Side-chain changes in a nanobody against the tryptophan synthase alpha chain

A phenylalanine on a loop of the tryptophan synthase alpha chain lies among the nonpolar side chains and glycine-rich segments that form the target site. All structures and outcomes here are computed predictions, and none has been verified by measurement.

Target sequence: MGVEKIKAAFENGKKAFIPYVMGGDGGLEKLKERIRFLDEAGASIVEIGIPFSDPVADGPTIQRAGKRALDSGVTLKGIFQALAEVRKEVQMPFVLMTYLNPVLAFGKERFIENCIEAGVDGIIVPDLPYEEQNIIAPLLREVNIALIPLVTVTSPIERIEKITSESEGFVYAVTVAGVTGVRQNFKEEIHSYLEKVKSHVNLPVVAGFGISTKEHVEEMVTICDGVVVGSKVIELLENEKREEICELIYATKQKEEA

Starting nanobody: QVQLVESGGGLVQPGGSLRLSCAASGFTFSEYTMSWVRQAPGEGFEWVSSIFSNGKTKDGDSAKGRFTTSRDDAKNTLYLQMSNLQPEDTGVYYCATSDGLFGYLAMASWGQGTQVTVSS

Predicted complex (target, then binder):
């Protein structure tokens, strides 16, 4: 169910829009309300961040969202309960984004049991290197929850092939979205890199980070199978600008019909 | 508008040292993870190092023991102190940052780069 729900989001050449929300930012009722809205607006998959006390790897917008969640007293167990409740109302796949330590502190087996109960379909653990996957990957495979691989513009193609050959769901390609004041050839080099990644993997490739405009979305879906939008979605939700989120989502759907 | 301008590159003999700078503007520099990335001629990009908003660093294999990354938030400047340079360190060195997920993995904004050439 989990891995297959994620695969279905990309079937028939569909271009995925994958918004990121911070779990518990504004409270657990707001989390559920936002997931309902994103599903109704046509998001393909929702990424739910697990707030962490030391989120230095994330940019400042995401760090502030996590701090708001922690300051409100949200717990991981509470997030699982909220997801289990909203799962009854929506069919959109759920993907958790979490650092490794919250998983270990919760208990690996307990974490996975709660993922099953909450209807979580995939997990991203950005600080878990490929060489250490055995910490959690076998447990996830047993229950058909995807461990979603991350690749970067600095990843050699041979490493990308190795990382993705045993992976499920989609490939999260963390790449350059906005290059200001630089030469035109640099942008073309990055797009060529994304095309190279896509040609070397057997999973959908989704571009993440730095995507903030309709034009960015339209451009990326010509190269990739979808986009992740994090900071901009958090900002728009906080500022009650839901129509702008709908416009971003719609930008992926126009390309599907071409 | 984010702007990143690298400087301090040049020609140096093996075993030599260089200090690269990256002048940043258009964002609240102190809140961002900053990274150095390099590209040797005809090669792909290689992550060199990152420095988080709290001042902690994370180094790539090529940087450990030889390169020191620092930041001066009052001057909006990122630094890379390179020592014991070898010919394989030749390349264009870029400054990069992101407001996105996985800040040291995601480098959404890049500078134009500065050339470092190590030859005898």
């Amino acid at each position: 169910m989990g891995v297959e729900k994620i695969k279905a989001a990309f079937e028939n050449g569909k271009k995925a829009f994958i918004p990121y929300v911070m779990g518990g930012d504004g409270g657990l009722e707001k989390l559920k309300e936002r997931i309902r809205f994103l599903d109704e607006a046509g998001a393909s998959i929702v990424e739910i961040g697990i707030p962490f006390s030391d989120p230095v790897a994330d940019g400042p917008t995401i760090q502030r969202a996590g701090k708001r969640a922690l300051d409100s007293g949200v717990t991981l167990k509470g997030i699982f309960q909220a997801l289990a409740e909203v799962r009854k109302e929506v069919q959109m796949p759920f993907v958790l984004m979490t650092y490794l330590n919250p998983v270990l502190a919760f208990g690996k087996e307990r974490f996975i049991e709660n993922c099953i109960e909450a209807g979580v379909d995939g997990i991203i653990v950005p600080d878990l290197p490929y060489e250490e996957q055995n910490i959690i990957a076998p447990l996830l495979r047993e229950v058909n929850i995807a461990l979603i691989p991350l690749v970067t513009v600095t990843s050699p193609i041979e490493r990308i092939e190795k990382i993705t050959s045993e992976s499920e769901g989609f490939v999260y390609a963390v790449t350059v979205a906005g290059v200001t004041g630089v030469r035109q050839n640099f942008k073309e080099e990055i797009h060529s890199y994304l095309e190279k990644v896509k040609s070397h993997v057997n999973l959908p490739v989704v571009a993440g980070f730095g995507i903030s405009t309709k034009e960015h979305v339209e451009e990326m879906v010509t190269i990739c199978d979808g986009v992740v939008v994090g900071s901009k979605v958090i900002e728009l939700l906080e500022n009650e600008k839901r129509e702008e989120i709908c416009e971003l989502i719609y930008a992926t759907k126009q390309k599907e019909e071409a | 508008q984010v702007q990143l301008v690298e400087s301090g590159g040049g020609l140096v003999q093996p075993g030599g040292s260089l200090r690269l700078s990256c002048a940043a503007s258009g964002f609240t520099f102190s809140e961002y993870t900053m990274s150095w990335v390099r590209q040797a001629p005809g090669e792909g990009f290689e992550w060199v190092s990152s420095i988080f908003s709290n001042g902690k660093t994370k180094d790539g294999d090529s940087a450990k023991g030889r390169f020191t990354t620092s930041r001066d938030d009052a001057k909006n400047t990122l630094y890379l102190q390179m020592s014991n340079l070898q010919p394989e360190d030749t390349g264009v060195y870029y400054c990069a940052t992101s407001d996105g997920l996985f800040g040291y993995l995601a480098m959404a904004s890049w500078g134009q780069g500065t050339q470092v050439t190590v030859s005898s």

Numbering is sequential along each chain and follows no antibody scheme. Each round alters the incumbent, the best design so far, and changes carry forward only where stated.

Round 1 makes L101D+F102V+L105F in CDR3. Binder L101 contacts target Y20 and I62, F102 contacts target D58, M97, P126, L150 and Y172, and L105 meets target T152. With these changes, the nanobody is predicted to bind worse. D101 hydrogen-bonds to target G230 and S231, V102 touches only target M97 and F209, and F105 stays on T152, while binder D99 loses target P60 and T61. Burying a charge and removing a ring may both contribute.

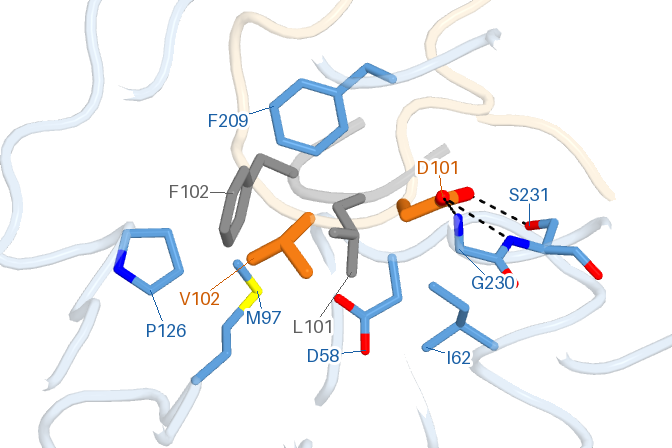
L101D+F102V near target D58, I62, M97, F209 and S231, with old side chains gray, new ones orange and target residues blue. Here and below, any dashes link polar atoms that lie close in one sampled model; the text counts only contacts that most of the models share.

Round 2 alters CDR3 residues D99, which hydrogen-bonds to target T61 and S231, F102, which rests against target M97 and P126, and A106, which grazes target V174. Consider D99T+F102Y+A106W, which is expected to worsen binding greatly. The variant cannot be placed reliably, so no contacts explain the loss.

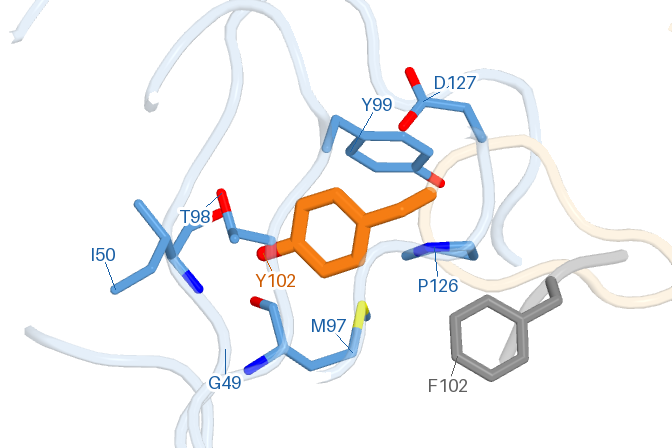
F102Y, with the variant laid onto the earlier pose, near target M97, Y99, P126 and D127.

Round 3 makes A108D in CDR3, where the alanine shares a backbone hydrogen bond with target G178. Predicted binding stays about level. D108 bonds to the backbone of target A177 instead and touches G210, apparently an even trade.

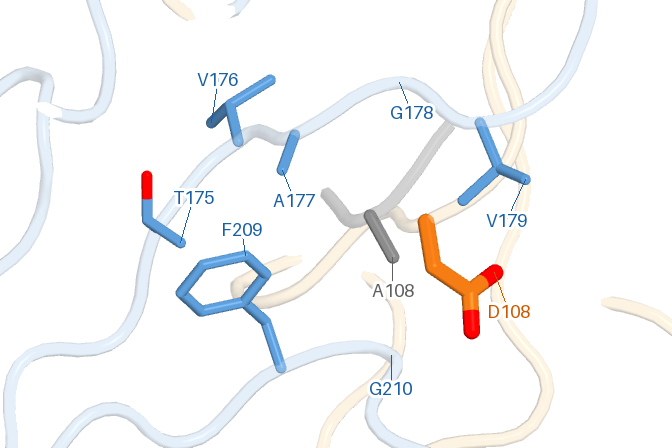
A108D beside target A177, G178 and G210.

Round 4 makes S98R at a CDR3 serine that only brushes target G59. If it is introduced, the computed verdict is severe impairment. No dependable pose emerges, so the idea that a long, charged arginine lacks room here remains conjecture.

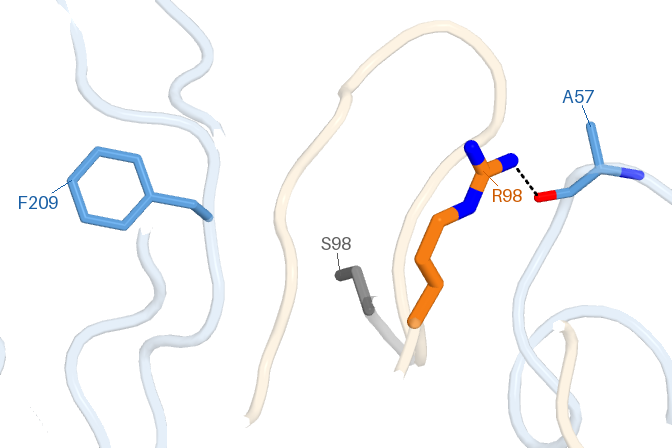
S98R with target A57 and F209.

Round 5 makes L101I at the leucine lying against target Y20 and I62. The modelled interaction keeps roughly the strength of the incumbent's. Isoleucine retains both partners and adds target M97 and F209, which suggests that extra nonpolar contact alone achieves little here.

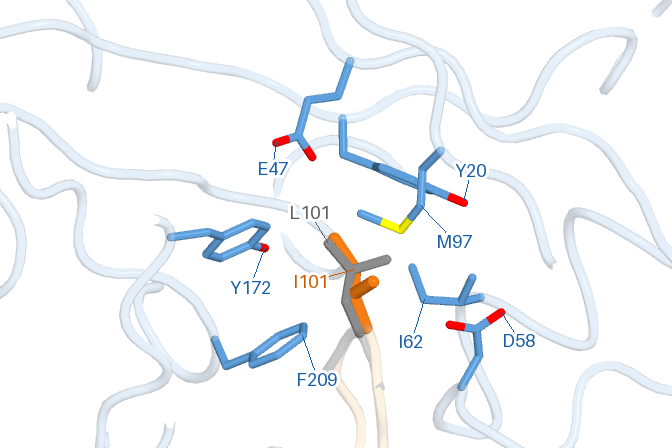
L101I among target Y20, I62, M97 and F209.

Round 6 makes T33P in CDR1, where threonine hydrogen-bonds to the backbone of target V56. With proline, the nanobody is predicted to bind better, and the change is kept. P33 gives up that bond and rests on target D58, while binder N54 gains contact with target V56 and binder Y104 a backbone bond to target A57. Proline may hold CDR1 in a shape suited to this target loop.

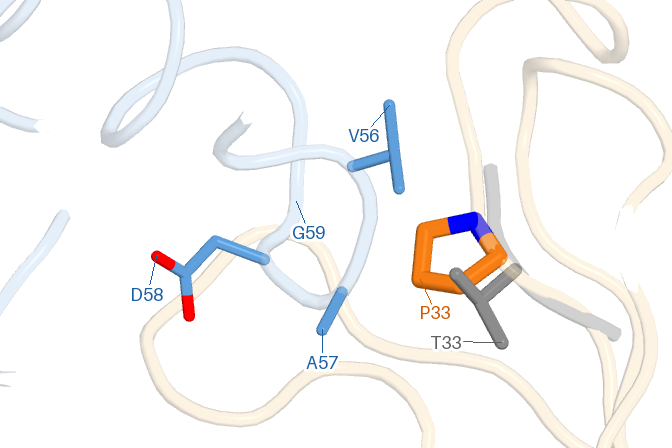
T33P beside target V56, A57, D58 and G59.

Round 7 returns to binder A108, now only skimming target V176, G178, V179 and G210. Consider A108D on this background, which tends to leave predicted binding alone. Aspartate contacts target A177 and G210 but forms no hydrogen bond, so its charge probably goes unused.

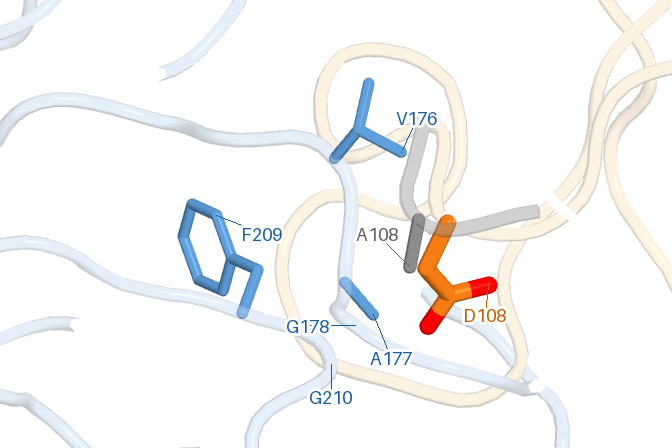
A108D near target V176, A177, G178 and G210.

Round 8 makes L101P, with the leucine now touching target Y20, I62 and F209. Predicted binding goes up, and P101 joins P33 in the incumbent. Proline keeps those partners and adds target M97, while binder F102 leaves target L150 and Y172. Isoleucine reaches the same partners in round 5 without benefit, so the gain plausibly comes from proline restricting the CDR3 backbone.

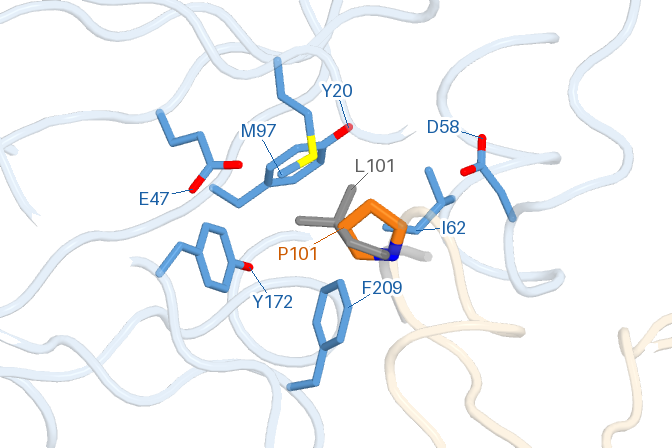
L101P among target Y20, I62, M97 and F209.

Round 9 makes G100D+F102L+Y104D in CDR3. G100 shares a backbone bond with target G59, F102 lies against target A57, Y99, P126 and D127, and Y104 also touches A57. If these changes are introduced, the predicted verdict is a large impairment. The pose shifts: D100 presses on target D58, L102 moves to target Y20, I62 and M97, and D104 makes almost no contact. Repulsion between aspartates and the loss of aromatic rings are both possible causes.

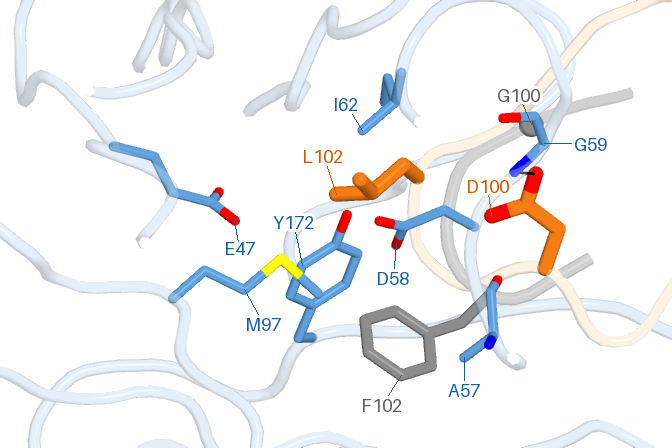
G100D+F102L, with the old binder laid onto the new pose, near target D58, G59, I62 and M97.

Round 10 makes F102Y+G103H+M107P in CDR3. F102 sits by target Y99 and P126, G103 bonds to the backbone of target A57, and M107 grazes target T154, T175 and V176. The modelled interaction loses strength against the incumbent. Y102 keeps its partners and P107 remains peripheral, but H103 trades the A57 bond for contact with target V174 and F209. Bulk at binder position 103 may distort the loop, though this is not isolated.

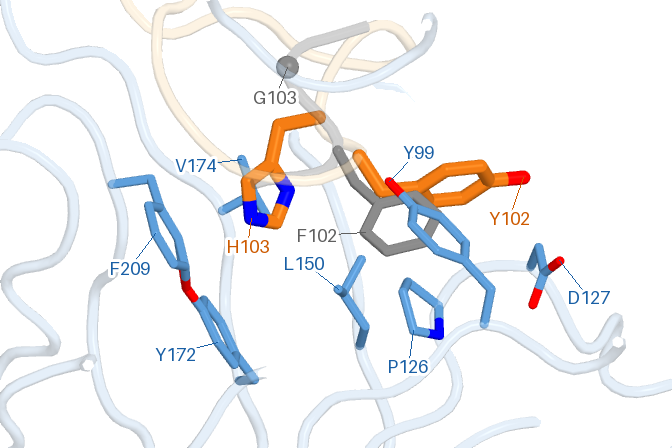
F102Y+G103H near target Y99, P126, D127, V174 and F209.

Round 11 makes G103A alone, at the glycine bonded to target A57. With this change, the nanobody is expected to bind about equally well. The backbone bond survives, so a methyl group seems to fit without adding much.

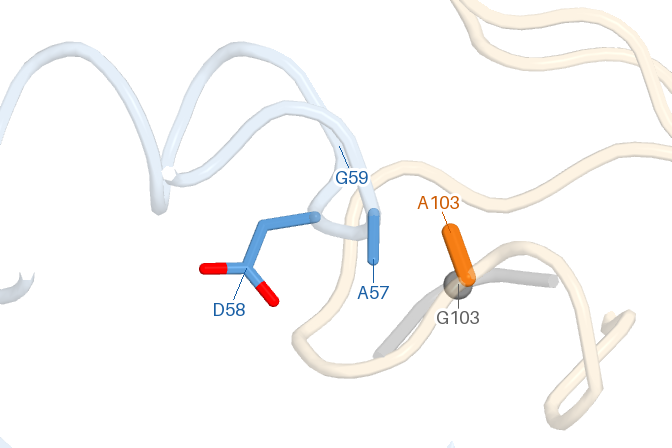
G103A beside target A57, D58 and G59.

Round 12 alters binder F102, against target Y99 and D127, G103, bonded to target A57, and L105, now only loosely touching target T152 and nearby residues. Consider F102Y+G103Y+L105W, which tends to worsen computed binding. Y102 contacts target P126 and L150, and W105 meets target T152, but Y103 loses the A57 bond and binder Y104 also leaves A57. The larger rings may together crowd CDR3 away from that target loop.

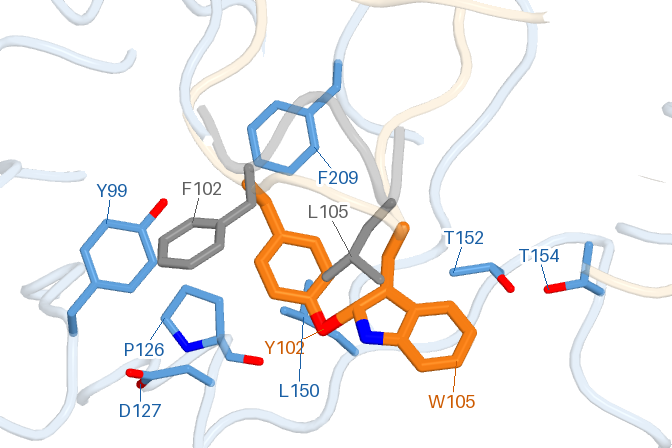
F102Y+L105W near target Y99, P126, L150 and T152.

Round 13 makes F52W+P101K+S109H. F52 in CDR2 covers target V56 and A57, P101 contacts target Y20, I62, M97 and F209, and S109 in CDR3 brushes target G178. Predicted binding goes down. W52 and K101 keep the old partners, H109 stays marginal, and lysine adds a salt bridge to target E47 and a hydrogen bond to Y172. These may not repay burying a charge, losing proline's stiffness and drawing binder F102 off target Y99 and D127.

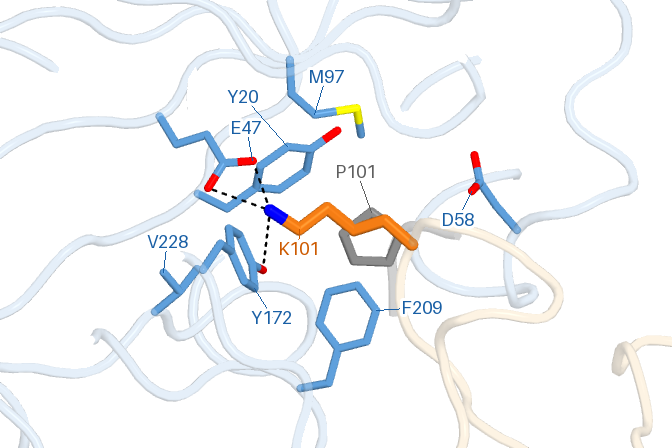
P101K among target Y20, E47, M97, Y172 and F209.

Round 14 makes S53T in CDR2, where serine scarcely reaches target V56 and Q63. If it is introduced, the computed verdict is essentially no change. T53 gains a backbone bond with V56, perhaps offset by binder Y94 losing its packing against target R183.

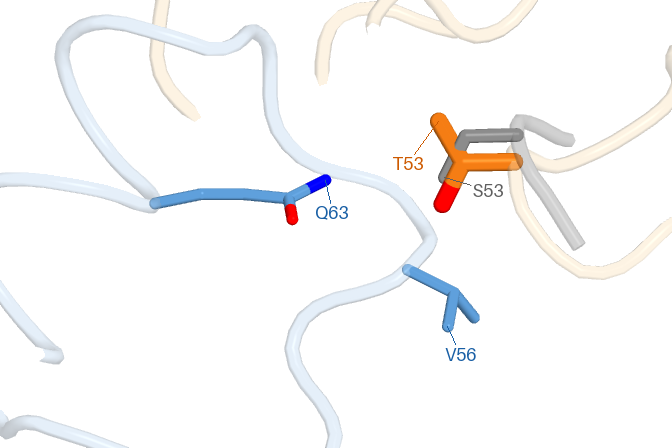
S53T beside target V56 and Q63.

Round 15 makes S53T+G100A+A108D. S53 lightly touches target V56 and Q63, G100 shares a backbone bond with target G59, and A108 does likewise with target A177 and G178. The modelled interaction gains strength over the incumbent, and all three changes are kept. T53 hydrogen-bonds to target V56 and Q63, A100 keeps its bond and reaches target F209, and D108 touches target V176 and bonds to the G210 backbone. S53T and A108D are each neutral alone, so either G100A or cooperation among the changes may be responsible.

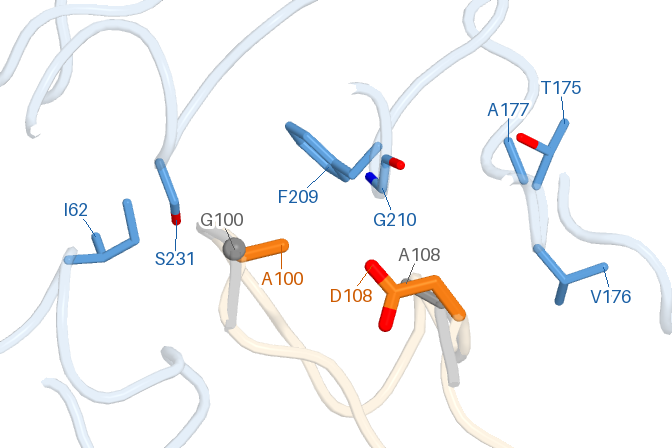
G100A+A108D near target I62, V176, F209 and G210.

Round 16 makes L105G at the CDR3 leucine resting on target T152. With glycine there, the nanobody is predicted to bind far worse. That contact nearly vanishes, and binder P33, V37 and F45 lose target A57, T154 and V153, respectively. The leucine probably both fills space and steadies the surrounding interface.

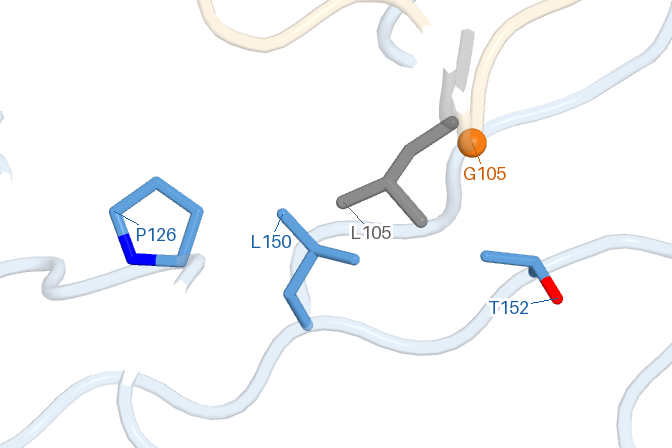
L105G near target P126, L150 and T152.

Round 17 alters CDR1 Y32, against target P60, CDR2 N54, against target V56, and CDR3 D108, bonded to target G210. Consider Y32M+N54Y+D108N, which is expected to worsen binding sharply. M32 keeps its partner, but Y54 hardly reaches V56, binder T53 loses its bonds to V56, and N108 stays in contact without the G210 bond. Lost hydrogen bonds at either site could explain the decline.

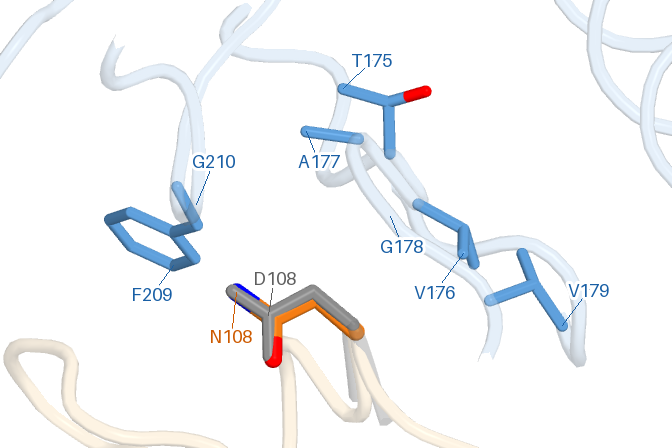
D108N beside target V176, A177, F209 and G210.

The best design overall comes from round 15 and carries T33P+S53T+G100A+L101P+A108D. It is predicted to bind far better than the starting nanobody, and its interface is modelled with confidence.

Final nanobody: QVQLVESGGGLVQPGGSLRLSCAASGFTFSEYPMSWVRQAPGEGFEWVSSIFTNGKTKDGDSAKGRFTTSRDDAKNTLYLQMSNLQPEDTGVYYCATSDAPFGYLAMDSWGQGTQVTVSS

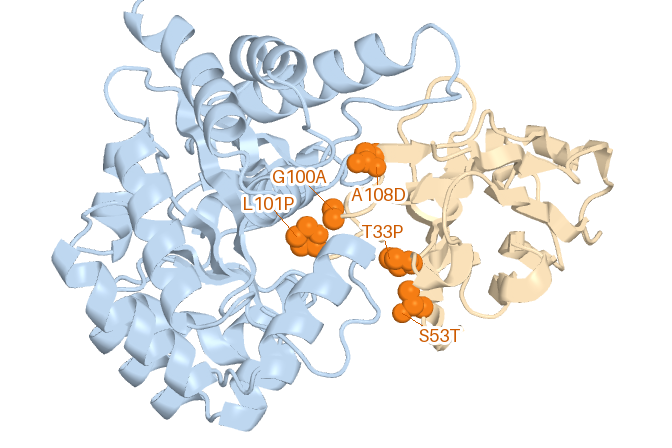
The whole final complex, with the target pale blue, the binder pale orange and side chains that differ from the start as orange spheres.

The predictions favor a compact, nonpolar stretch of CDR3 against target Y20, I62, M97 and F209, with proline at binder position 101. They favor retaining binder L105 on target T152 and a glycine or alanine at 103 that preserves the backbone bond to target A57. Binder D99, bonded to target T61, and F102, against target Y99 and P126, also appear worth keeping, although neither is ever replaced alone.

Along the target loop from V56 to G59, the predictions favor proline at binder position 33 and modest polar side chains at 53 and 54, with T53 helping as part of a set with A100 and D108. Framework F45 and W110, both untested, supply aromatic contact with target V153 and F186. The predictions argue against binder arginine at 98 and glycine at 105 and, less certainly because the evidence comes from combined changes, against charge at 100 or 101 and large rings at 54 or 103.